# Design review: a nanobody against HigA

The target was the HTH-type transcriptional regulator / antitoxin HigA from Chitinophaga.

Target sequence: MKQKKSFLLETPSFEKEYEVIMEKIDVLMKKGSGNLSKADAKELQALVNIAHNYEEKNYSLPMPKTLEGIIELKMFEMKLNQKEMAELLEVTASKLSQILNRKREPDLDFIRNMYKKLHIDPKFIMEHI

Starting nanobody, numbered sequentially along the chain: DVQLVESGGGLVQPGGSLRLSCAASGFTISDYTMGWFRQAPGKEREFIGGIFRFSGFTYYAVSVKGRFTISRDNSKNTLYLQMNSLRPEDTAVYYCAALKPGGNILNEDELYWGQGTLVTVSS

Backbone model:
């Protein structure tokens, strides 16, 4: 039986150290997956692991495990329909629909916008390197 | 021809339990985000909980958390609301809703609605 929850996702209080780590992640992601060297990819993985550990200590509620589940929750929390969420994520409504229904793979630019605009757990970045 | 029909409402004493049913036709409920709403006399309709299409999670308003449980039976294409530890302030018309594709469950214009079933909690 699925566990029933009522929760609010809160923006955690961030340490300056966490903010520096997230900025370094952003720089590496701007290069795109095809332009990351082996060293860049290793550094990105290490930074994401550090950020994940900070987030586990500061988050009180779990998030869904999939991108479509996370987007669904964020739409609910922010009171956005799918067209409005597509605008926030800087994609077409058609592209968002295809991603939600697993008809199209999200690219790193999409994941970067999710992380920046929706404040998702950076562990999802590693699934798209 | 989407239809949602609620049933199971009635009079119940405080502390009692009641199970509402929402029979759906014209669509398969497991493919849609579904929710329960209620409207007390003289009040606006409020979201009380739902079951989400992509995540499968159930979410509840704080006012009913721990007392109400949402479930579904896909073989009967029916959504349920189990209400326990009922209070007089739970008196309302209860509505089942299904989310139109691309909508948000909190935007009432983006939902298919049932007709409602009355629940009265009184001594």

All structures and outcomes described here were computed, and remain predictions unverified by experiment.

## 1. F57->S + N104->I + L106->F + E110->D

For the F57->S + N104->I + L106->F + E110->D variant, binding was expected to be far weaker than for the starting design, which remained the current lead. In CDR2, F57 had rested against target M63 and P64. In CDR3, N104 had hydrogen-bonded to the target backbone at M75 and L80, L106 had lain against target F76 and K79, and E110 had hydrogen-bonded to target N81. The variant could not be placed reliably, and no single edit could be blamed.

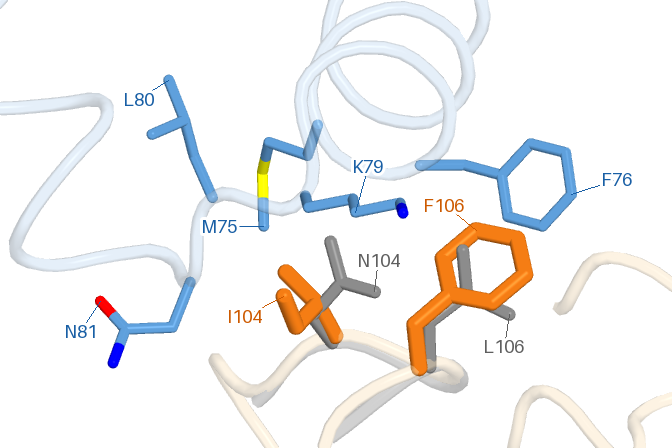
N104->I and L106->F are laid onto the earlier pose near target M75, F76 and K79, with old side chains gray, new ones orange and target residues blue. Each close-up shows one of several predicted models, with close polar atoms joined by dashes; the text goes by what most predictions agree on, which may be fewer bonds.

## 2. I105->V

For I105->V, the model expected binding to fall sharply. This CDR3 isoleucine had pressed against target F76, and the valine variant found no dependable binding position. Valine is just one carbon smaller, which suggested that the hydrophobic contact needed isoleucine's full reach.

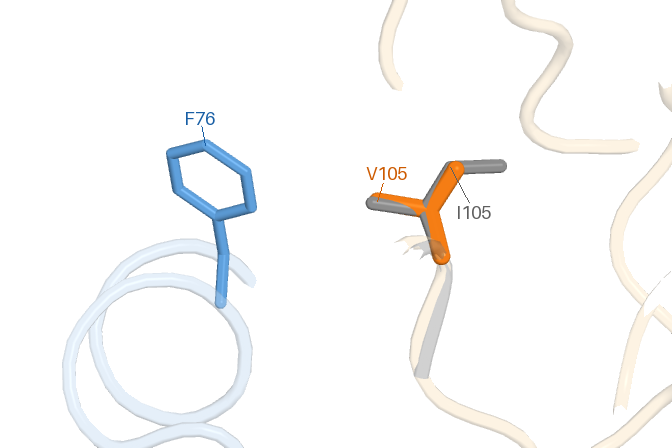
I105->V is laid onto the earlier pose beside target F76.

## 3. T58->A

With T58->A applied, binding was predicted to persist about unchanged, and the edit was not kept. T58 in CDR2 had made no lasting contact, and alanine only grazed target L9. The pose shifted, bringing binder K65 against target E10 and binder L106 against target F7, while binder S55 lost its side-chain hydrogen bond to target E72. These changes may have offset each other.

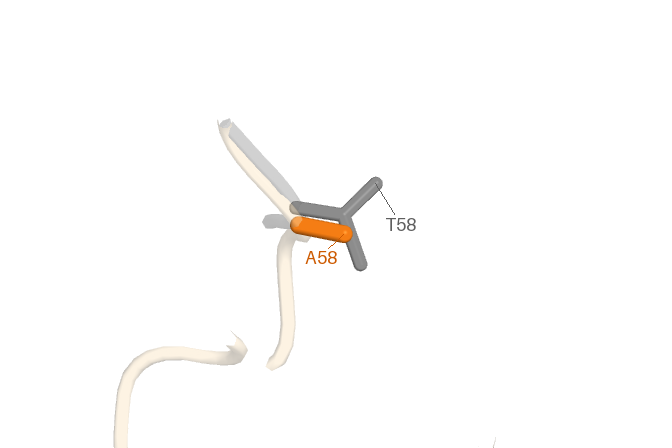
T58->A is shown with the old binder laid onto the new pose and no target residue close enough to draw.

## 4. F52->Y

F52->Y likely disfavored complex formation by a wide margin. F52 in CDR2 had sat against target E72 and F76. The variant's placement was uncertain, but the added hydroxyl plausibly crowded this site or was buried without a partner.

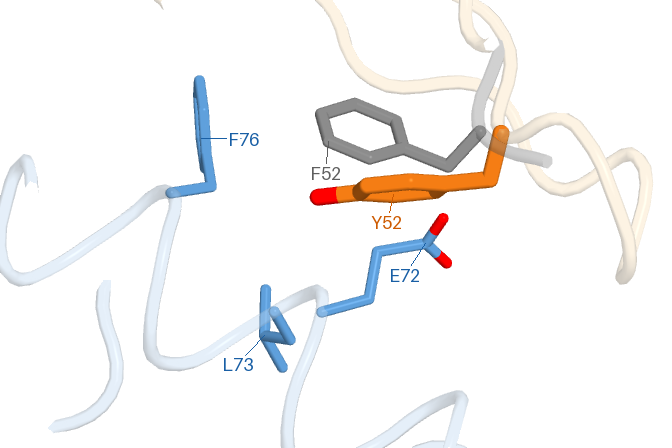
F52->Y is laid onto the earlier pose near target E72, L73 and F76.

## 5. L106->V

The binder was changed by L106->V, and the predicted consequence was impaired binding. Leucine had reached from CDR3 to target F76 and K79. Shorter, beta-branched valine probably covered them less well, although no reliable pose confirmed this.

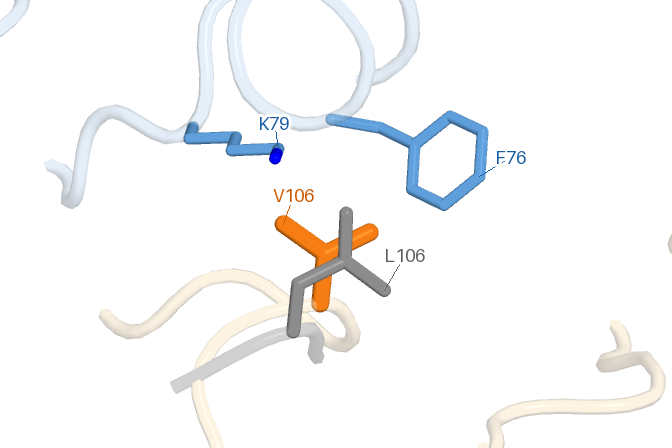
L106->V is laid onto the earlier pose beside target F76 and K79.

## 6. K100->A

Computed binding for the K100->A variant showed a loss relative to the current lead. K100 in CDR3 had no steady partner on the target, and the variant had no trustworthy placement, so the contacts did not explain the result.

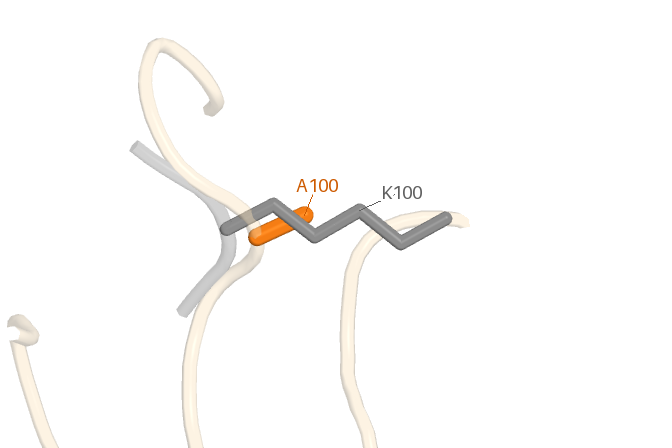
K100->A is shown with no target residue near enough to draw.

## 7. G103->Y

For the G103->Y variant, expected binding was far weaker than the current lead's. G103 in CDR3 had only brushed target M75 and N81, but it lay between binder G102 and N104, both hydrogen-bonded to the target backbone. Tyrosine may have distorted this turn, though its position could not be established.

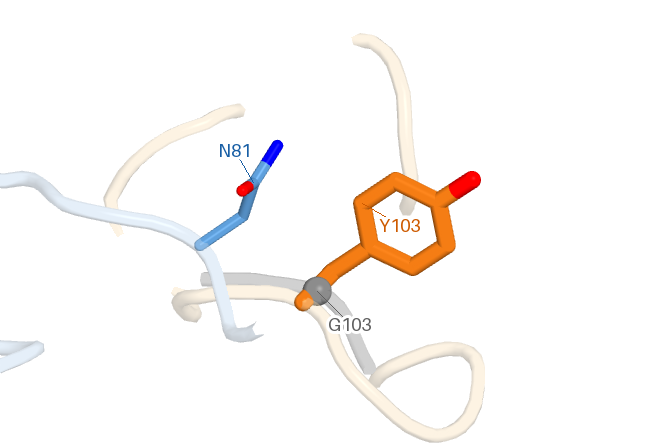
G103->Y is laid onto the earlier pose beside target N81.

## 8. F54->M + S55->T + G103->D + N104->S

For F54->M + S55->T + G103->D + N104->S, the model expected binding to drop steeply. In CDR2, F54 had nestled against target E68, E72 and L100, while S55 had touched target P64 and hydrogen-bonded to E72 through both backbone and side chain. The other edits altered the CDR3 turn beside target M75 and L80. With both loops changed and no credible pose, the cause could not be isolated.

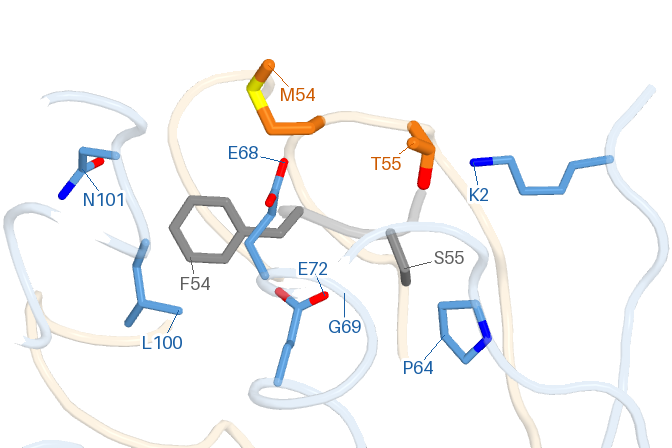
F54->M and S55->T are laid onto the earlier pose near target P64, E68, E72 and L100.

## 9. N104->D

With N104->D applied, the hold on the target was predicted to weaken greatly. Besides bonding to the backbone of target M75 and L80, the asparagine had fitted against K79, L80 and N81. Aspartate has nearly the same shape, but its charged side chain cannot donate hydrogen bonds to backbone carbonyls. That offered a likely reason why no settled complex emerged.

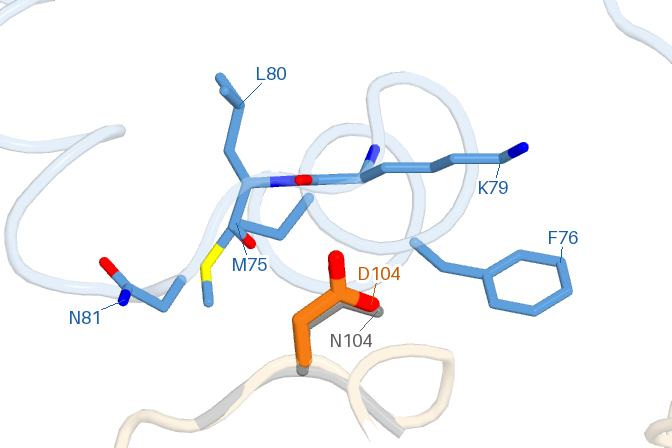
N104->D is laid onto the earlier pose near target M75, K79, L80 and N81.

## 10. F52->R

F52->R likely disfavored complex formation strongly. Arginine could in principle pair with target E72, but no reliable pose supported such a salt bridge. A charged group was probably a poor substitute for the nonpolar ring that had met target F76.

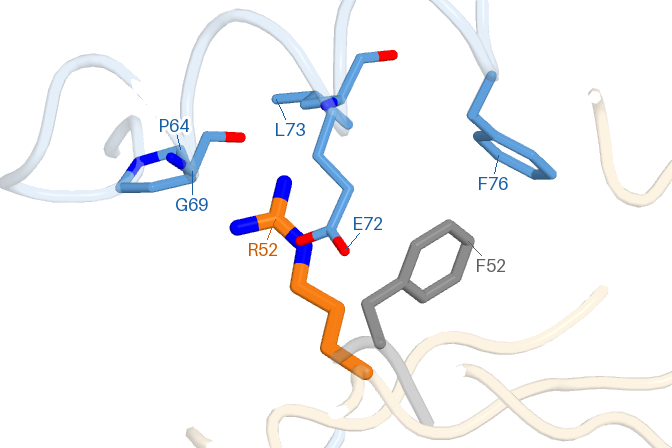
F52->R is laid onto the earlier pose near target E72, L73 and F76.

## 11. N104->V

The binder received N104->V, and severe impairment of predicted binding followed. Valine's side chain cannot hydrogen-bond to target M75 or L80, and the variant was not placed with confidence. Hydrophobic bulk apparently could not stand in for the amide.

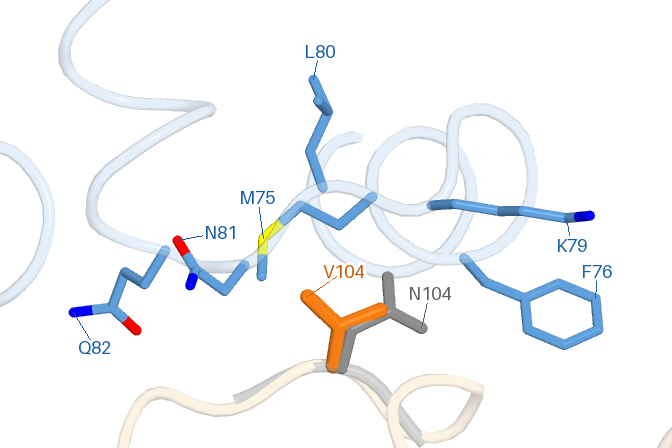
N104->V is laid onto the earlier pose near target M75, L80 and Q82.

## 12. R53->Y + T58->V + Y59->F + G102->A

Modelled binding for R53->Y + T58->V + Y59->F + G102->A showed a large loss against the current lead. Binder R53 had hydrogen-bonded to target E72 and N101, binder Y59 had leaned on target F7, and binder G102 had bonded backbone to backbone with target Q82. Alanine may have strained that last bond, but the combined edits and an unresolved pose left the cause open.

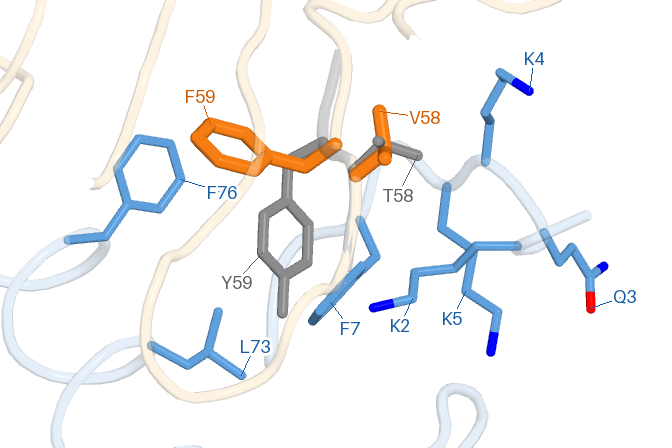
Y59->F and T58->V are laid onto the earlier pose near target F7, L73 and F76.

## 13. G103->L

For the G103->L variant, binding was expected to be much weaker than the current lead's. Like tyrosine, leucine replaced a glycine that had only skimmed target M75 and N81, and left no dependable pose. Together these results suggested that the turn needed glycine's small size or backbone freedom.

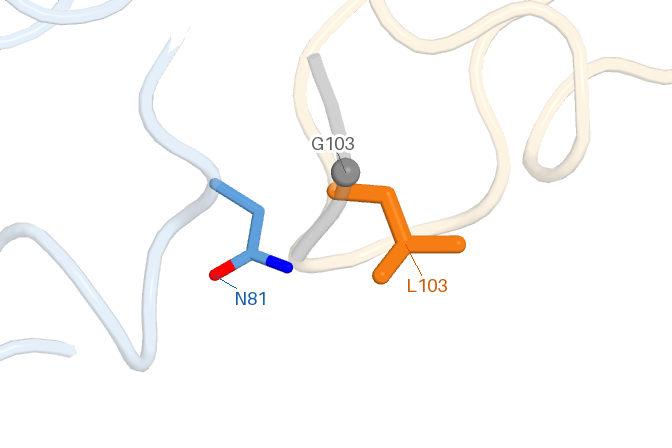
G103->L is laid onto the earlier pose beside target N81.

## 14. N104->G

For N104->G, the model expected binding to fall heavily. Glycine removed the side chain that had engaged target M75 and K79 through N81, and the complex became uncertain. Aspartate, valine and glycine had each done badly alone, pointing to a need for asparagine's hydrogen-bond donor.

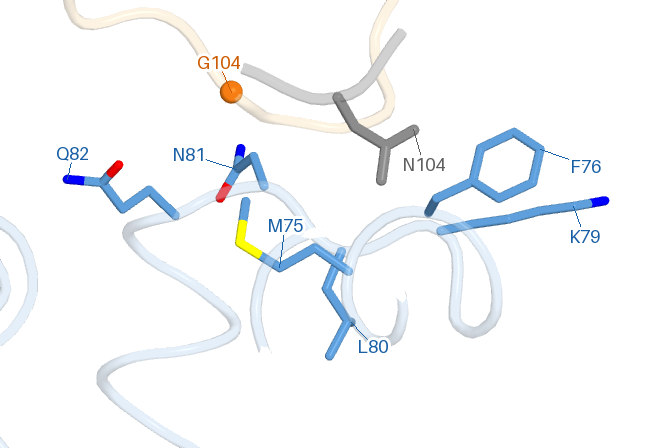
N104->G is laid onto the earlier pose near target M75, K79, L80 and N81.

## 15. F52->I

With F52->I applied, association with the target was predicted to weaken drastically. Isoleucine kept the position nonpolar, yet yielded no convincing replacement for the ring's contacts with target E72 and F76. Shape therefore seemed to matter too, with branching next to the backbone a possible obstacle.

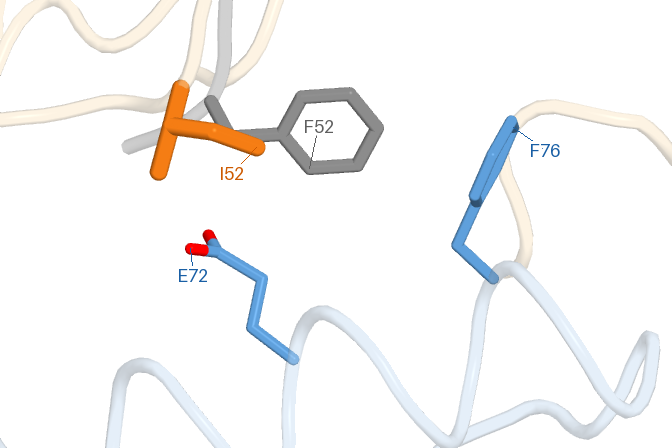
F52->I is laid onto the earlier pose beside target E72 and F76.

## 16. R53->K

R53->K likely favored complex formation, and this variant replaced the starting design as the current lead. Lysine kept the CDR2 backbone hydrogen bond to target E72 and the positive charge, but lost arginine's hydrogen bond to target N101. That bond thus appeared dispensable, although the contacts did not explain the gain.

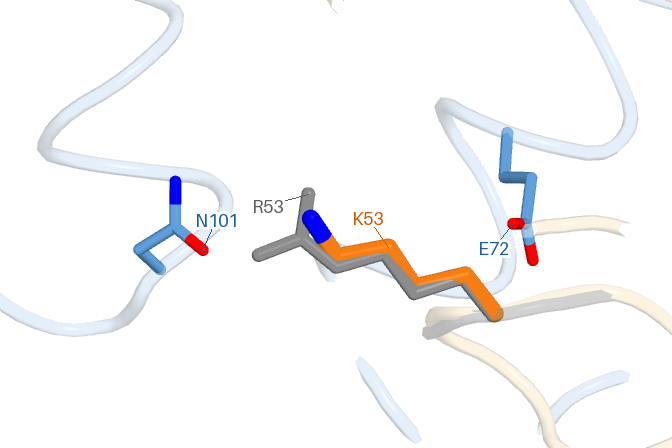
R53->K is shown near target E72 and N101, with the old binder laid onto the new pose.

## 17. N107->F

The current lead was changed by N107->F, and predicted binding was enhanced, so the edit was carried forward with K53. Asparagine in CDR3 had scarcely reached target K79, whereas phenylalanine lay against K79 and the target's N-terminal K4, K5 and S6. An aromatic ring can rest on the aliphatic stems of lysines, and it plausibly bridged these regions.

The pose also shifted. Framework F37 and F47 gained contact with target F7, and framework E44 formed a salt bridge with target K5. Binder F57, Y59 and N104 lost contact with target P64, L73 and N81, respectively. The broader grip on the N-terminal segment seemed to outweigh those losses.

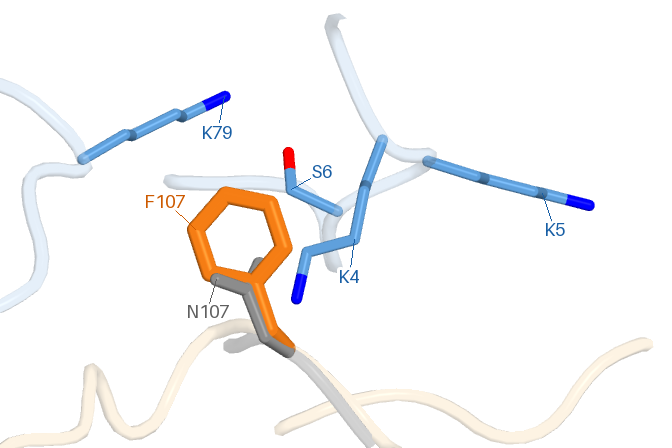
N107->F is shown near target K4, K5, S6 and K79, with the old binder laid onto the new pose.

## 18. F52->L + F54->L + F57->L + T58->I

Computed binding for F52->L + F54->L + F57->L + T58->I showed a gain over the current lead, and these CDR2 edits were kept. L52 retained target E72 and F76 and added L73. L54 preserved the contacts with target E68, E72 and L100, including the backbone hydrogen bond to E72. L57 held target P62 and L73 and regained P64, while I58 lightly touched target L61, where threonine had lacked a steady partner.

Leucines may have fitted the target's helix and adjoining proline-rich loop better than flat rings did. Leucine also branches farther from the backbone than the isoleucine tried at position 52. However, the background had changed since that step, and none of these edits was tested alone, so the credit belonged to the set.

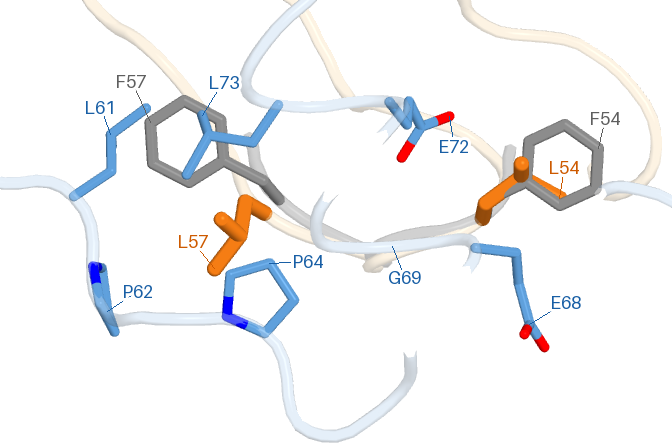
F54->L and F57->L are shown near target P62, P64, E68, E72 and L73.

## The final design and what HigA wants

The best design overall carried F52->L + R53->K + F54->L + F57->L + T58->I + N107->F. It was predicted to bind far better than the start, with a confidently modelled interface.

Final sequence: DVQLVESGGGLVQPGGSLRLSCAASGFTISDYTMGWFRQAPGKEREFIGGILKLSGLIYYAVSVKGRFTISRDNSKNTLYLQMNSLRPEDTAVYYCAALKPGGNILFEDELYWGQGTLVTVSS

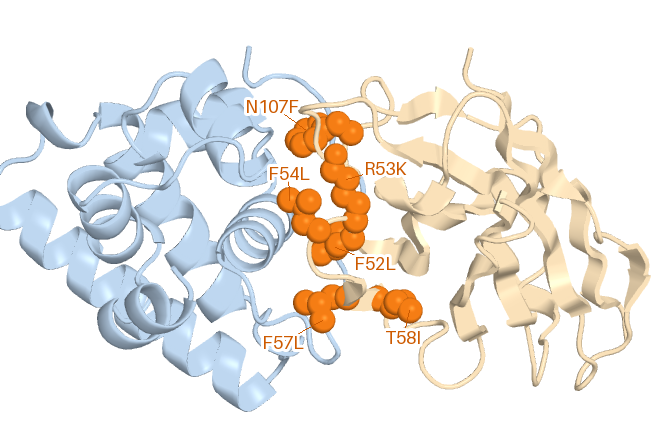
The final complex is shown with the target pale blue, the binder pale orange and side chains that differ from the start as orange spheres.

The predictions favored nonpolar cover for target F76, supplied by binder F47, L52, Y59, I105 and L106, with polar anchors on either side. On one side, the backbone of binder residues 53 to 55 and the S55 hydroxyl held target E72. On the other, binder N104 and G102 bonded to the target backbone at M75, L80 and Q82. Lysine was preferred to arginine at binder position 53, and leucines at 52, 54 and 57 were favored as a set with I58.

They also favored engaging the target's N-terminal segment, with an aromatic ring at binder position 107. In the final model, framework F37, F47 and W113 met target F7, binder D109 and E110 formed salt bridges with target K4, and binder E44 paired with target K5.

On the binder, the predictions argued against replacing N104, adding bulk at G103, shortening I105 or L106 to valine, trimming K100 to alanine, or placing tyrosine, arginine or isoleucine at position 52.